# Designing a nanobody against a Flavivirga OmpH family protein

The target is an OmpH family outer membrane protein from Flavivirga.

Target sequence: MNLQKTILSLLFFIIASSVTFAQQDVDSQINDLIKKDNVMLTENDKSLKLTEEQTLKLKEAYKKLVLFENDLPRSKKKKKEAYREAMTPILSETMAYKRSLLTSKQLAAYNAYDAR

Starting nanobody (VHH), numbered sequentially along the chain: QVQLQESGGGLVQAGGSLRLSCAAAGRSISEFSMGWFRQAPGKEREFVGTMFRILKTIYYADSVKGRFIISRDNAKNTVYLQMNSLKPEDTAVYYCAAVNVDSSTGRLEQYWGQGTQVTVSS

A model of the two together, with the target as the first chain:
Amino acid sequence: MNLQKTILSLLFFIIASSVTFAQQDVDSQINDLIKKDNVMLTENDKSLKLTEEQTLKLKEAYKKLVLFENDLPRSKKKKKEAYREAMTPILSETMAYKRSLLTSKQLAAYNAYDAR
Amino acid sequence: QVQLQESGGGLVQAGGSLRLSCAAAGRSISEFSMGWFRQAPGKEREFVGTMFRILKTIYYADSVKGRFIISRDNAKNTVYLQMNSLKPEDTAVYYCAAVNVDSSTGRLEQYWGQGTQVTVSS
């Protein structure tokens, strides 16, 4: 799957989830993102769950993402287009990093879930 | 547009070191995530490492982790790949890439250099 499709899919998912991140502390938001990753990876094969090393690395990247989103001006959070524009660069980097951490089997499972 | 020019390749004995440079012209490297890739004859292009623009995380392929170091010099608009403890398996054409996602359109910008040959003799 190409990078552009991946970025748009993640951005749409975050917008569709509304303001859930704004109502939780940073650690809870990070854990929710990891949980969603594991749902995607393990839909058909539970052995494809993120390893402990993958989880630690991904949590570090997700912390930067969450803090970036928390620091956005409220005006940018209220308009979908402004929010998408502000978030797209860090989301694209986060998705590229995530994909670089996944094994070939994990990546195939993730892509299969995303194509639904 | 950004133009990327790799340099610093050559022939080196196993265990040796080389530093590759990737000089950029036209736009600042600070606008991009900068990465290194390589391609050995008859093989597909392989990821070596990347320096993400926003995350500031530097990530390396397992095959080079601990031996290769990516750095940048914004004043010279140049990214480096320091390659240490070189092995014959590192023989390849090395490419520099600059990647950015346009925030207004979501489109991927990708620019590649011409490549520089690294040959590691046993």

Nothing here has been measured in a lab: the structures and all changes in binding are computed predictions.

## CDR2 and its neighbors around the target's Glu93

The first design, Arg53Met, is predicted to bind worse than the starting nanobody. Arg53, in the binder's CDR2 loop, hydrogen bonds through its backbone to the target's Glu93, while the methionine version has no reliable modelled placement. Methionine has the same backbone groups, so that bond does not explain the loss. The start remains the working design.

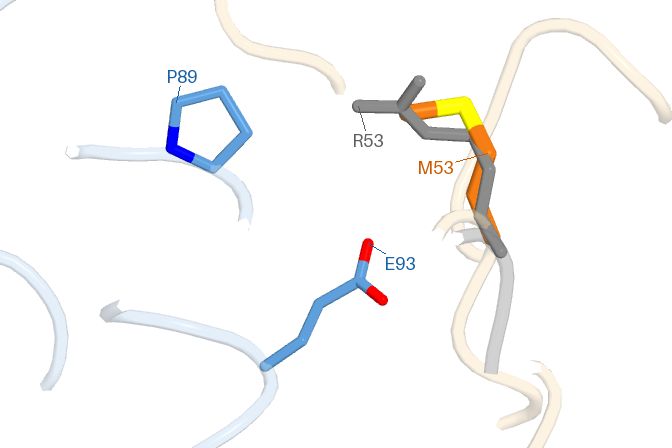
Arg53Met beside the target's Pro89 and Glu93, with the old side chain in gray, the new one in orange and target residues in blue. Each close-up shows one of several predicted models, with close polar atoms joined by dashes; the discussion ignores those that don't recur across predictions.

Leu55Asp+Gly106Tyr+Arg107Leu also lowers predicted binding. The binder's Leu55 rests against the target's Lys64, Ile90 and Glu93, while in CDR3, Gly106 makes a backbone hydrogen bond to the target's Gln4 and Arg107 grazes it. The new contacts are uncertain. Placing an aspartate beside a glutamate and a nonpolar isoleucine could be costly, though any of the replacements may contribute.

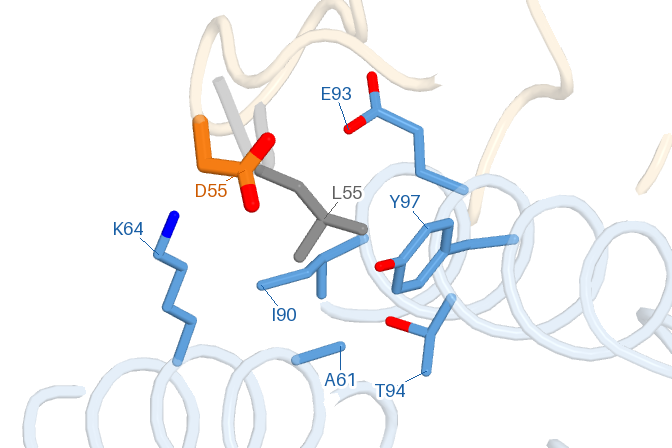
Leu55Asp, laid onto the earlier design's pose, with the target's Ala61, Lys64, Ile90, Glu93, Thr94 and Tyr97.

With Arg53His+Leu55Gln+Val101Gln, the nanobody is predicted to bind worse and cannot be placed with confidence. Its Leu55 and Val101 both supply nonpolar packing, the latter against the target's Thr88 and Ser92. Polar glutamines may fit those sites poorly, but their effects cannot be separated from the histidine's.

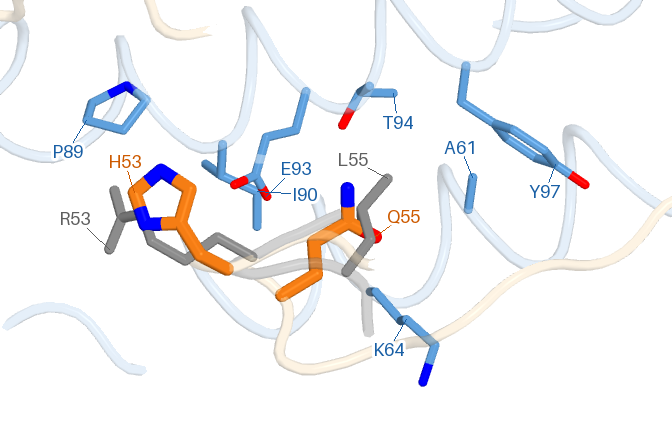
Leu55Gln and Arg53His among the target's Ala61, Lys64, Pro89, Ile90, Glu93, Thr94 and Tyr97.

Weaker binding is predicted for Leu55Phe+Tyr59Phe too. The binder's Tyr59 lies against the target's Tyr97, Ser100 and Leu101 and hydrogen bonds to the backbone of that serine. Phenylalanine removes the hydroxyl at 59 and adds bulk at 55. Either could matter, and there is no dependable structure to tell them apart.

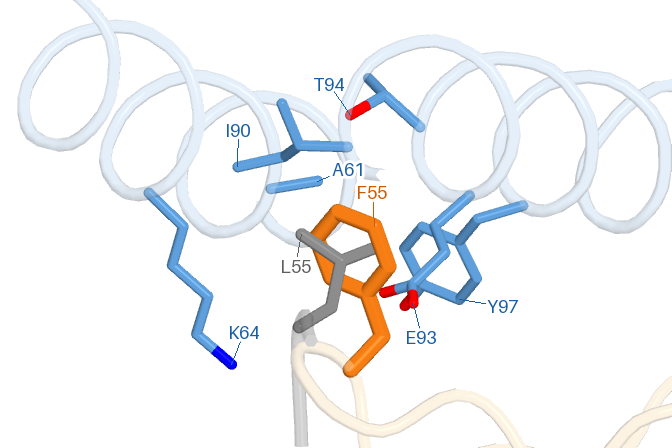
Leu55Phe with the target's Ala61, Lys64, Ile90, Glu93, Thr94 and Tyr97.

Ser33Arg+Asp102Ala+Thr105Trp is predicted to bind worse. Ser33, in the binder's CDR1, hydrogen bonds to the target's Glu93, whereas its Asp102 and Thr105 only skim the target's Thr88 and Arg84, respectively. Arginine can pair with glutamate but may be too long here. With the new pose unresolved, that remains a guess.

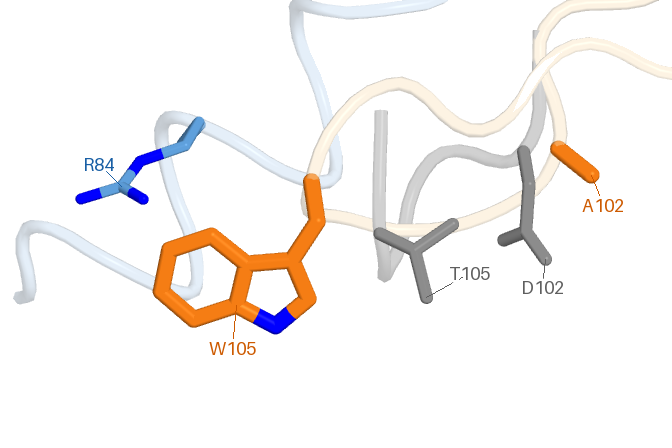
Thr105Trp and Asp102Ala with the target's Arg84.

For Ser33Ala+Val101Thr+Leu108Ser, the prediction is again worse binding, with no clear placement. Alanine lacks the hydroxyl that bonds to the target's Glu93, threonine makes a packing position more polar, and serine replaces a leucine that brushes the target's Leu3. The missing hydroxyl is one plausible cause. The working design is still the starting sequence.

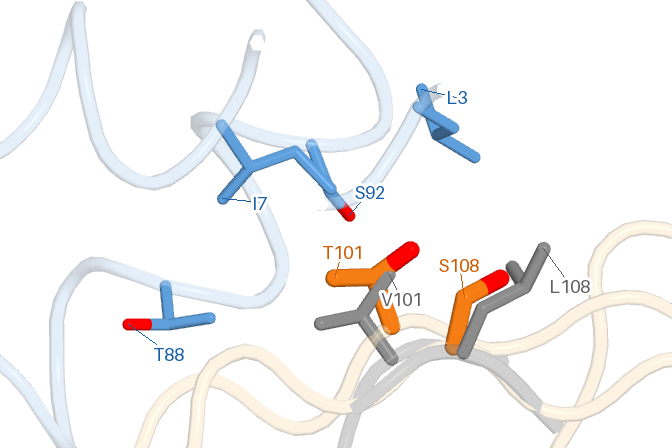
Val101Thr and Leu108Ser, laid onto the earlier design's pose, with the target's Leu3, Ile7, Thr88 and Ser92.

## CDR2 and CDR3 along the target's helices

Ile54Leu+Ser104Arg is predicted to bind better and becomes the working design. Leucine preserves the isoleucine's packing against the target's Pro89, Ile90 and Glu93, along with the backbone hydrogen bond to that glutamate. Arginine, like the serine before it, only grazes the target's Arg84 and Glu85. These contacts leave the gain unexplained.

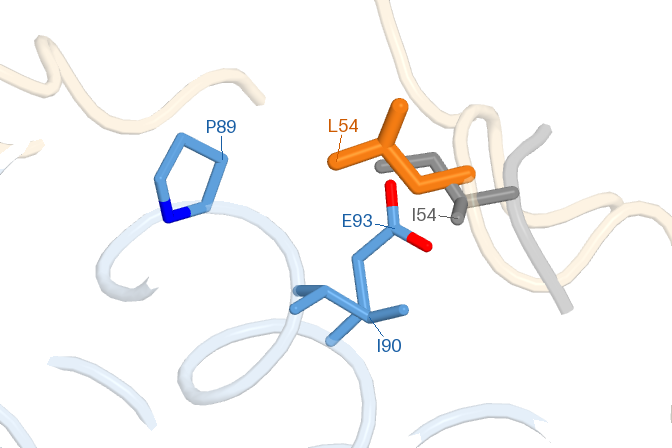
Ile54Leu against the target's Pro89, Ile90 and Glu93.

Thr50Gly leaves predicted binding about the same and is not kept. Neither residue at this CDR2 position makes steady contact with the target, which fits the lack of effect.

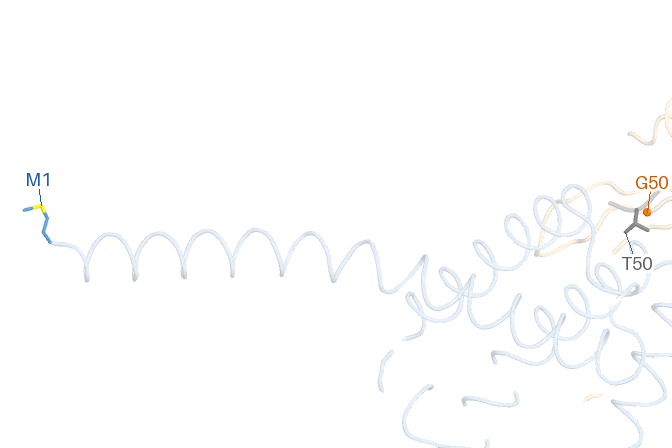
Thr50Gly with the target's Met1.

Phe52Tyr+Thr57Ile+Arg107Ala is predicted to bind far better, and all three replacements carry forward. Where the binder's Thr57 only brushes the target's Lys64, isoleucine settles against the target's Glu60, Ala61 and Tyr97. The new Tyr52 keeps contact with the target's Glu93 and Tyr97 but gives up Ala96, and binder position 107 has no steady contact before or after. The binder's Tyr59 also picks up packing against the target's Leu101. The larger nonpolar surface at 57 looks like a good explanation, although this design does not isolate it.

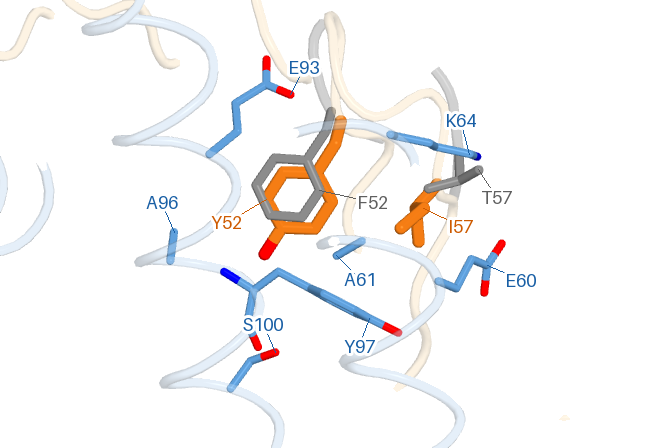
Phe52Tyr and Thr57Ile with the target's Glu60, Ala61, Lys64, Glu93, Ala96, Tyr97 and Ser100.

## The CDR3 side of the interface

Arg104Glu makes predicted binding worse. In the working design, the binder's Arg104 now forms a salt bridge with the target's Glu85. Glutamate puts a negative charge beside that same acid, probably turning attraction into repulsion, and the arginine stays.

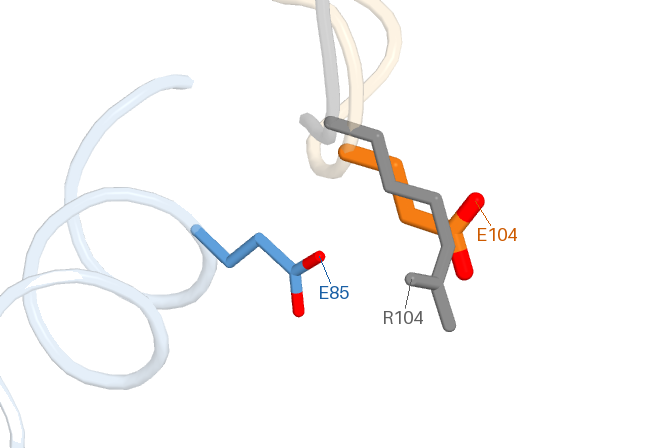
Arg104Glu beside the target's Glu85.

Asp102Ser+Thr105Arg+Leu108Met is predicted to bind about as well as the working design and is set aside. The binder's Asp102 and Thr105 make only glancing contact with the target's Thr88 and Gln4, respectively, and its Leu108 has no steady partner. None of the new side chains engages the target consistently, suggesting that little depends on them here.

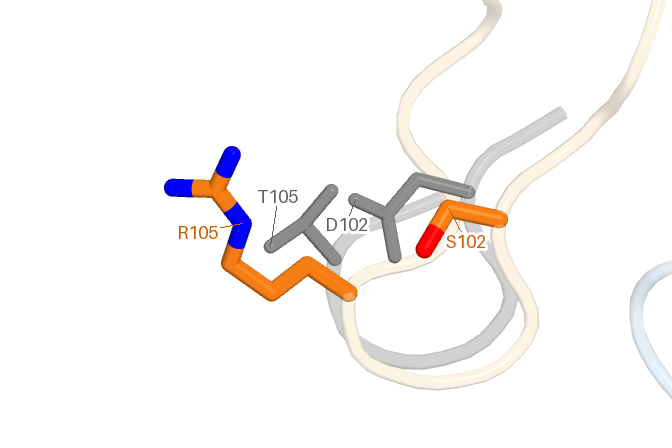
The binder's Thr105Arg and Asp102Ser, with no target residue near enough to draw.

Adding a single carbon through Val101Ile gives a design predicted to bind worse. Both side chains lean on the target's Ser92, so the contacts offer no clear reason. Space may be tight, and valine is retained.

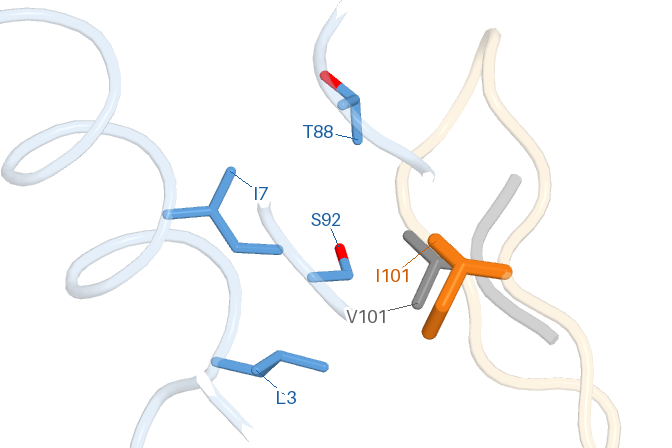
Val101Ile among the target's Leu3, Ile7, Thr88 and Ser92.

## The CDR2 face, from the target's Pro89 to Leu101

Far worse binding is predicted for Tyr52Phe+Leu54Ile+Ile57Ser. Serine exchanges the packing against the target's Glu60, Ala61 and Tyr97 for a hydrogen bond to its Lys64. Phenylalanine regains the target's Ala96, and binder position 54 keeps its partners. Elsewhere, the binder's Leu55 shifts its packing from the target's Ala61 to Lys64, its Tyr59 loses the target's Leu101, and its Ser103 gains the target's Glu85. A hydrogen bond may be poor compensation for the packing at 57, though the two reversions could share the blame.

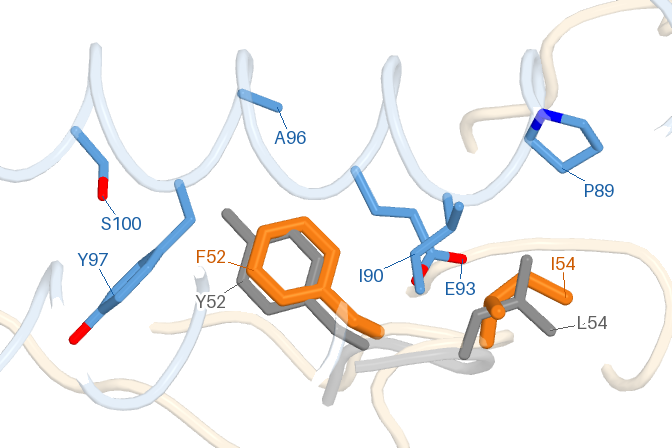
Leu54Ile and Tyr52Phe with the target's Pro89, Ile90, Glu93, Ala96, Tyr97 and Ser100.

Ile57Pro alone is predicted to bind far worse. Proline touches the target's Lys64 in place of Glu60, Ala61 and Tyr97, and the binder's Tyr59 loses its packing against the target's Ser100 and Leu101. The binder's Asp62 gains a salt bridge to the target's Lys57 but also approaches its like-charged Glu53. Proline's constrained backbone may disturb this stretch of the nanobody, adding to the cost of the lost packing.

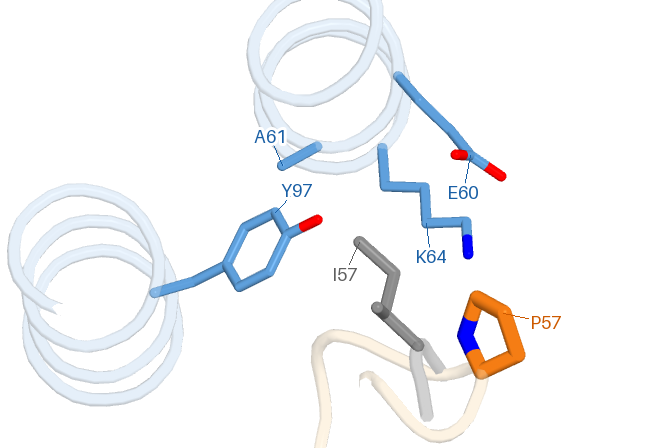
Ile57Pro with the target's Glu60, Ala61, Lys64 and Tyr97.

Leu54Asp+Arg104Val brings a large drop in predicted binding and yields no trustworthy pose. Aspartate puts a negative charge where leucine meets the target's Pro89, Ile90 and Glu93, while valine cannot form the salt bridge to its Glu85. Both are plausible costs, and the working design is unchanged.

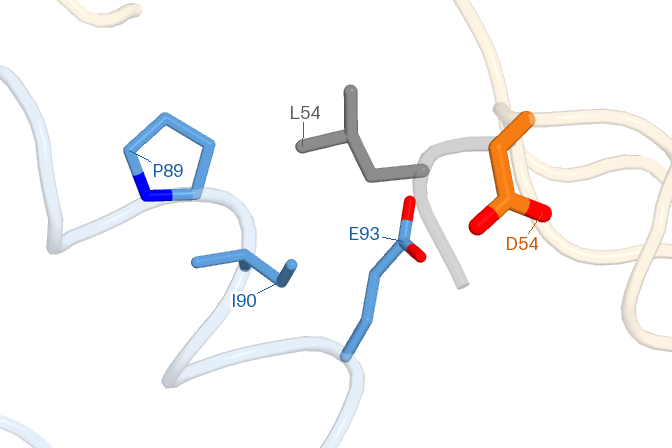
Leu54Asp, laid onto the earlier design's pose, with the target's Pro89, Ile90 and Glu93.

With Tyr59Arg, predicted binding holds about level. Arginine covers the same target residues, Tyr97, Ser100 and Leu101, and adds hydrogen bonds to that serine's backbone and side chain. The binder's Ser103 also gains contact with the target's Glu85. The long arginine seems able to stand in for the ring, but the extra bonds bring no clear benefit, so tyrosine stays.

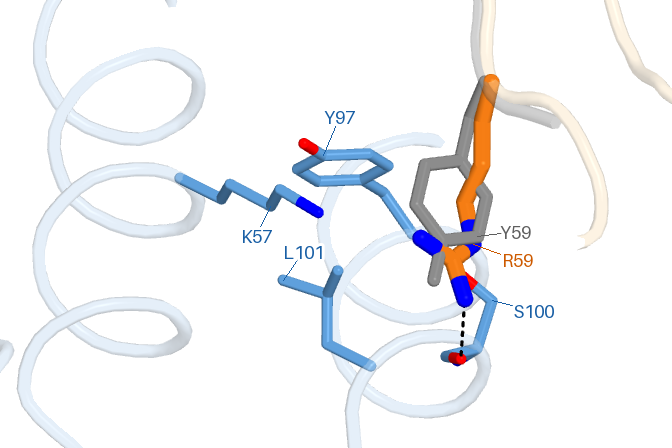
Tyr59Arg with the target's Lys57, Tyr97, Ser100 and Leu101.

## CDR3 near the target's Glu85

Ser103Arg is predicted to bind better and joins the working design. Serine touches the target's Pro89, whereas arginine spans both Pro89 and Glu85. Its neighbors gain packing too, the binder's Val101 against that proline and its Arg104 against that glutamate. Greater reach probably helps, and a positive charge may suit the acidic surroundings, although the modelled contact is packing rather than a salt bridge.

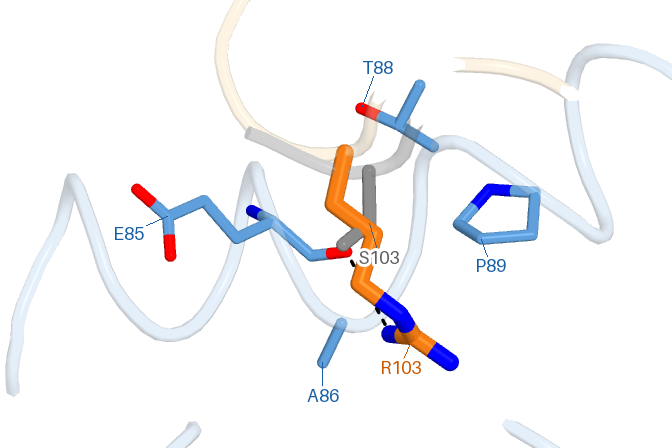
Ser103Arg with the target's Glu85, Ala86, Thr88 and Pro89.

## CDR2 near the target's Ala61 and Tyr97

Ile57Val is predicted to bind far worse and is dropped. Valine, just one carbon smaller, still meets the target's Tyr97 but no longer reaches its Glu60 or Ala61. The binder's Val101 also loses contact with the target's Pro89. Being nonpolar is apparently not enough at 57, where the side chain seems to need the length to bridge two helical stretches.

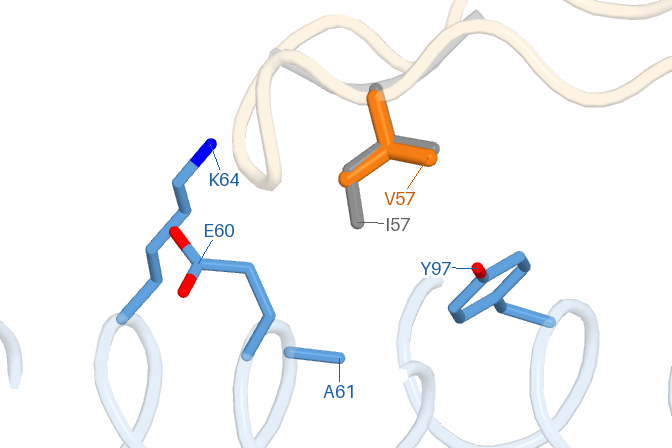
Ile57Val with the target's Glu60, Ala61, Lys64 and Tyr97.

For Tyr52Phe+Leu55Ile+Thr105Ile, predicted binding is far worse. Binder position 55 keeps its backbone hydrogen bonds but trades packing against the target's Ala61 for Lys64. Phenylalanine adds the target's Ala96, and binder position 105 loses its light touch on the target's Gln4. The binder's Tyr59 also comes off the target's Leu101, and its Arg104 loses a backbone hydrogen bond to the target's Arg84. Small changes in shape may shift the whole fit, but no single replacement can be held responsible.

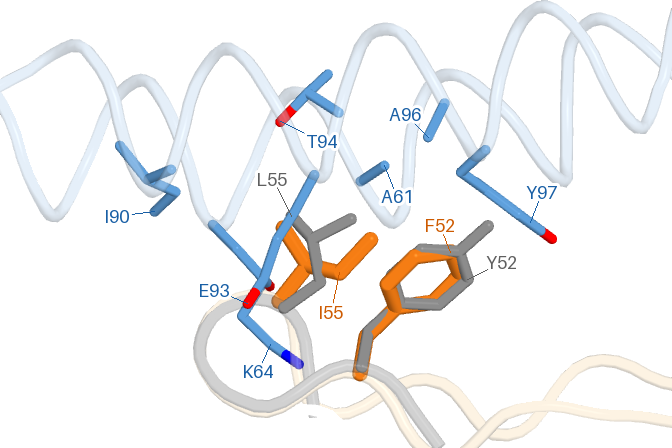
Leu55Ile and Tyr52Phe with the target's Ala61, Lys64, Ile90, Glu93, Thr94, Ala96 and Tyr97.

## The whole interface

The best design overall carries Phe52Tyr+Ile54Leu+Thr57Ile+Ser103Arg+Ser104Arg+Arg107Ala. It is predicted to bind far better than the start, and its interface is modelled with confidence.

Final sequence: QVQLQESGGGLVQAGGSLRLSCAAAGRSISEFSMGWFRQAPGKEREFVGTMYRLLKIIYYADSVKGRFIISRDNAKNTVYLQMNSLKPEDTAVYYCAAVNVDRRTGALEQYWGQGTQVTVSS

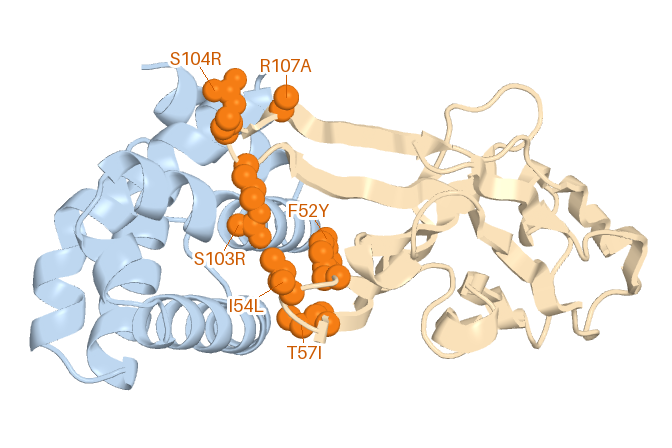
The final complex, with the target in pale blue, the binder in pale orange and the side chains that differ from the start as orange spheres.

The predictions favor a closely fitted, largely nonpolar CDR2. The clearest preference is for isoleucine at binder position 57, reaching the target's Glu60, Ala61 and Tyr97; valine or proline alone causes a large predicted loss. The binder's Leu54 and Leu55 cover the area around the target's Ile90, and its Tyr52 lies against the target's Glu93 and Tyr97, though the evidence for these three comes only from combined replacements. Binder position 59 accepts tyrosine or arginine, both large enough to span the target's Tyr97, Ser100 and Leu101.

The target's Glu93 is the polar center, forming hydrogen bonds with the binder's Ser33 and the backbone of its residues 53 to 55. The predictions support keeping serine at 33 and arginine at 53. In CDR3, they favor valine at 101 and arginines at 103 and 104, beside the target's Glu85.

What to avoid, on these predictions, is an acidic side chain at binder position 104, and probably at 54 or 55, where it would also face a target glutamate. The replacements tried at the loosely engaged binder positions 50, 102, 105 and 108 show no benefit. At packed positions such as 57 and 101, even a conservative swap deserves caution, since one carbon more or less can weaken predicted binding.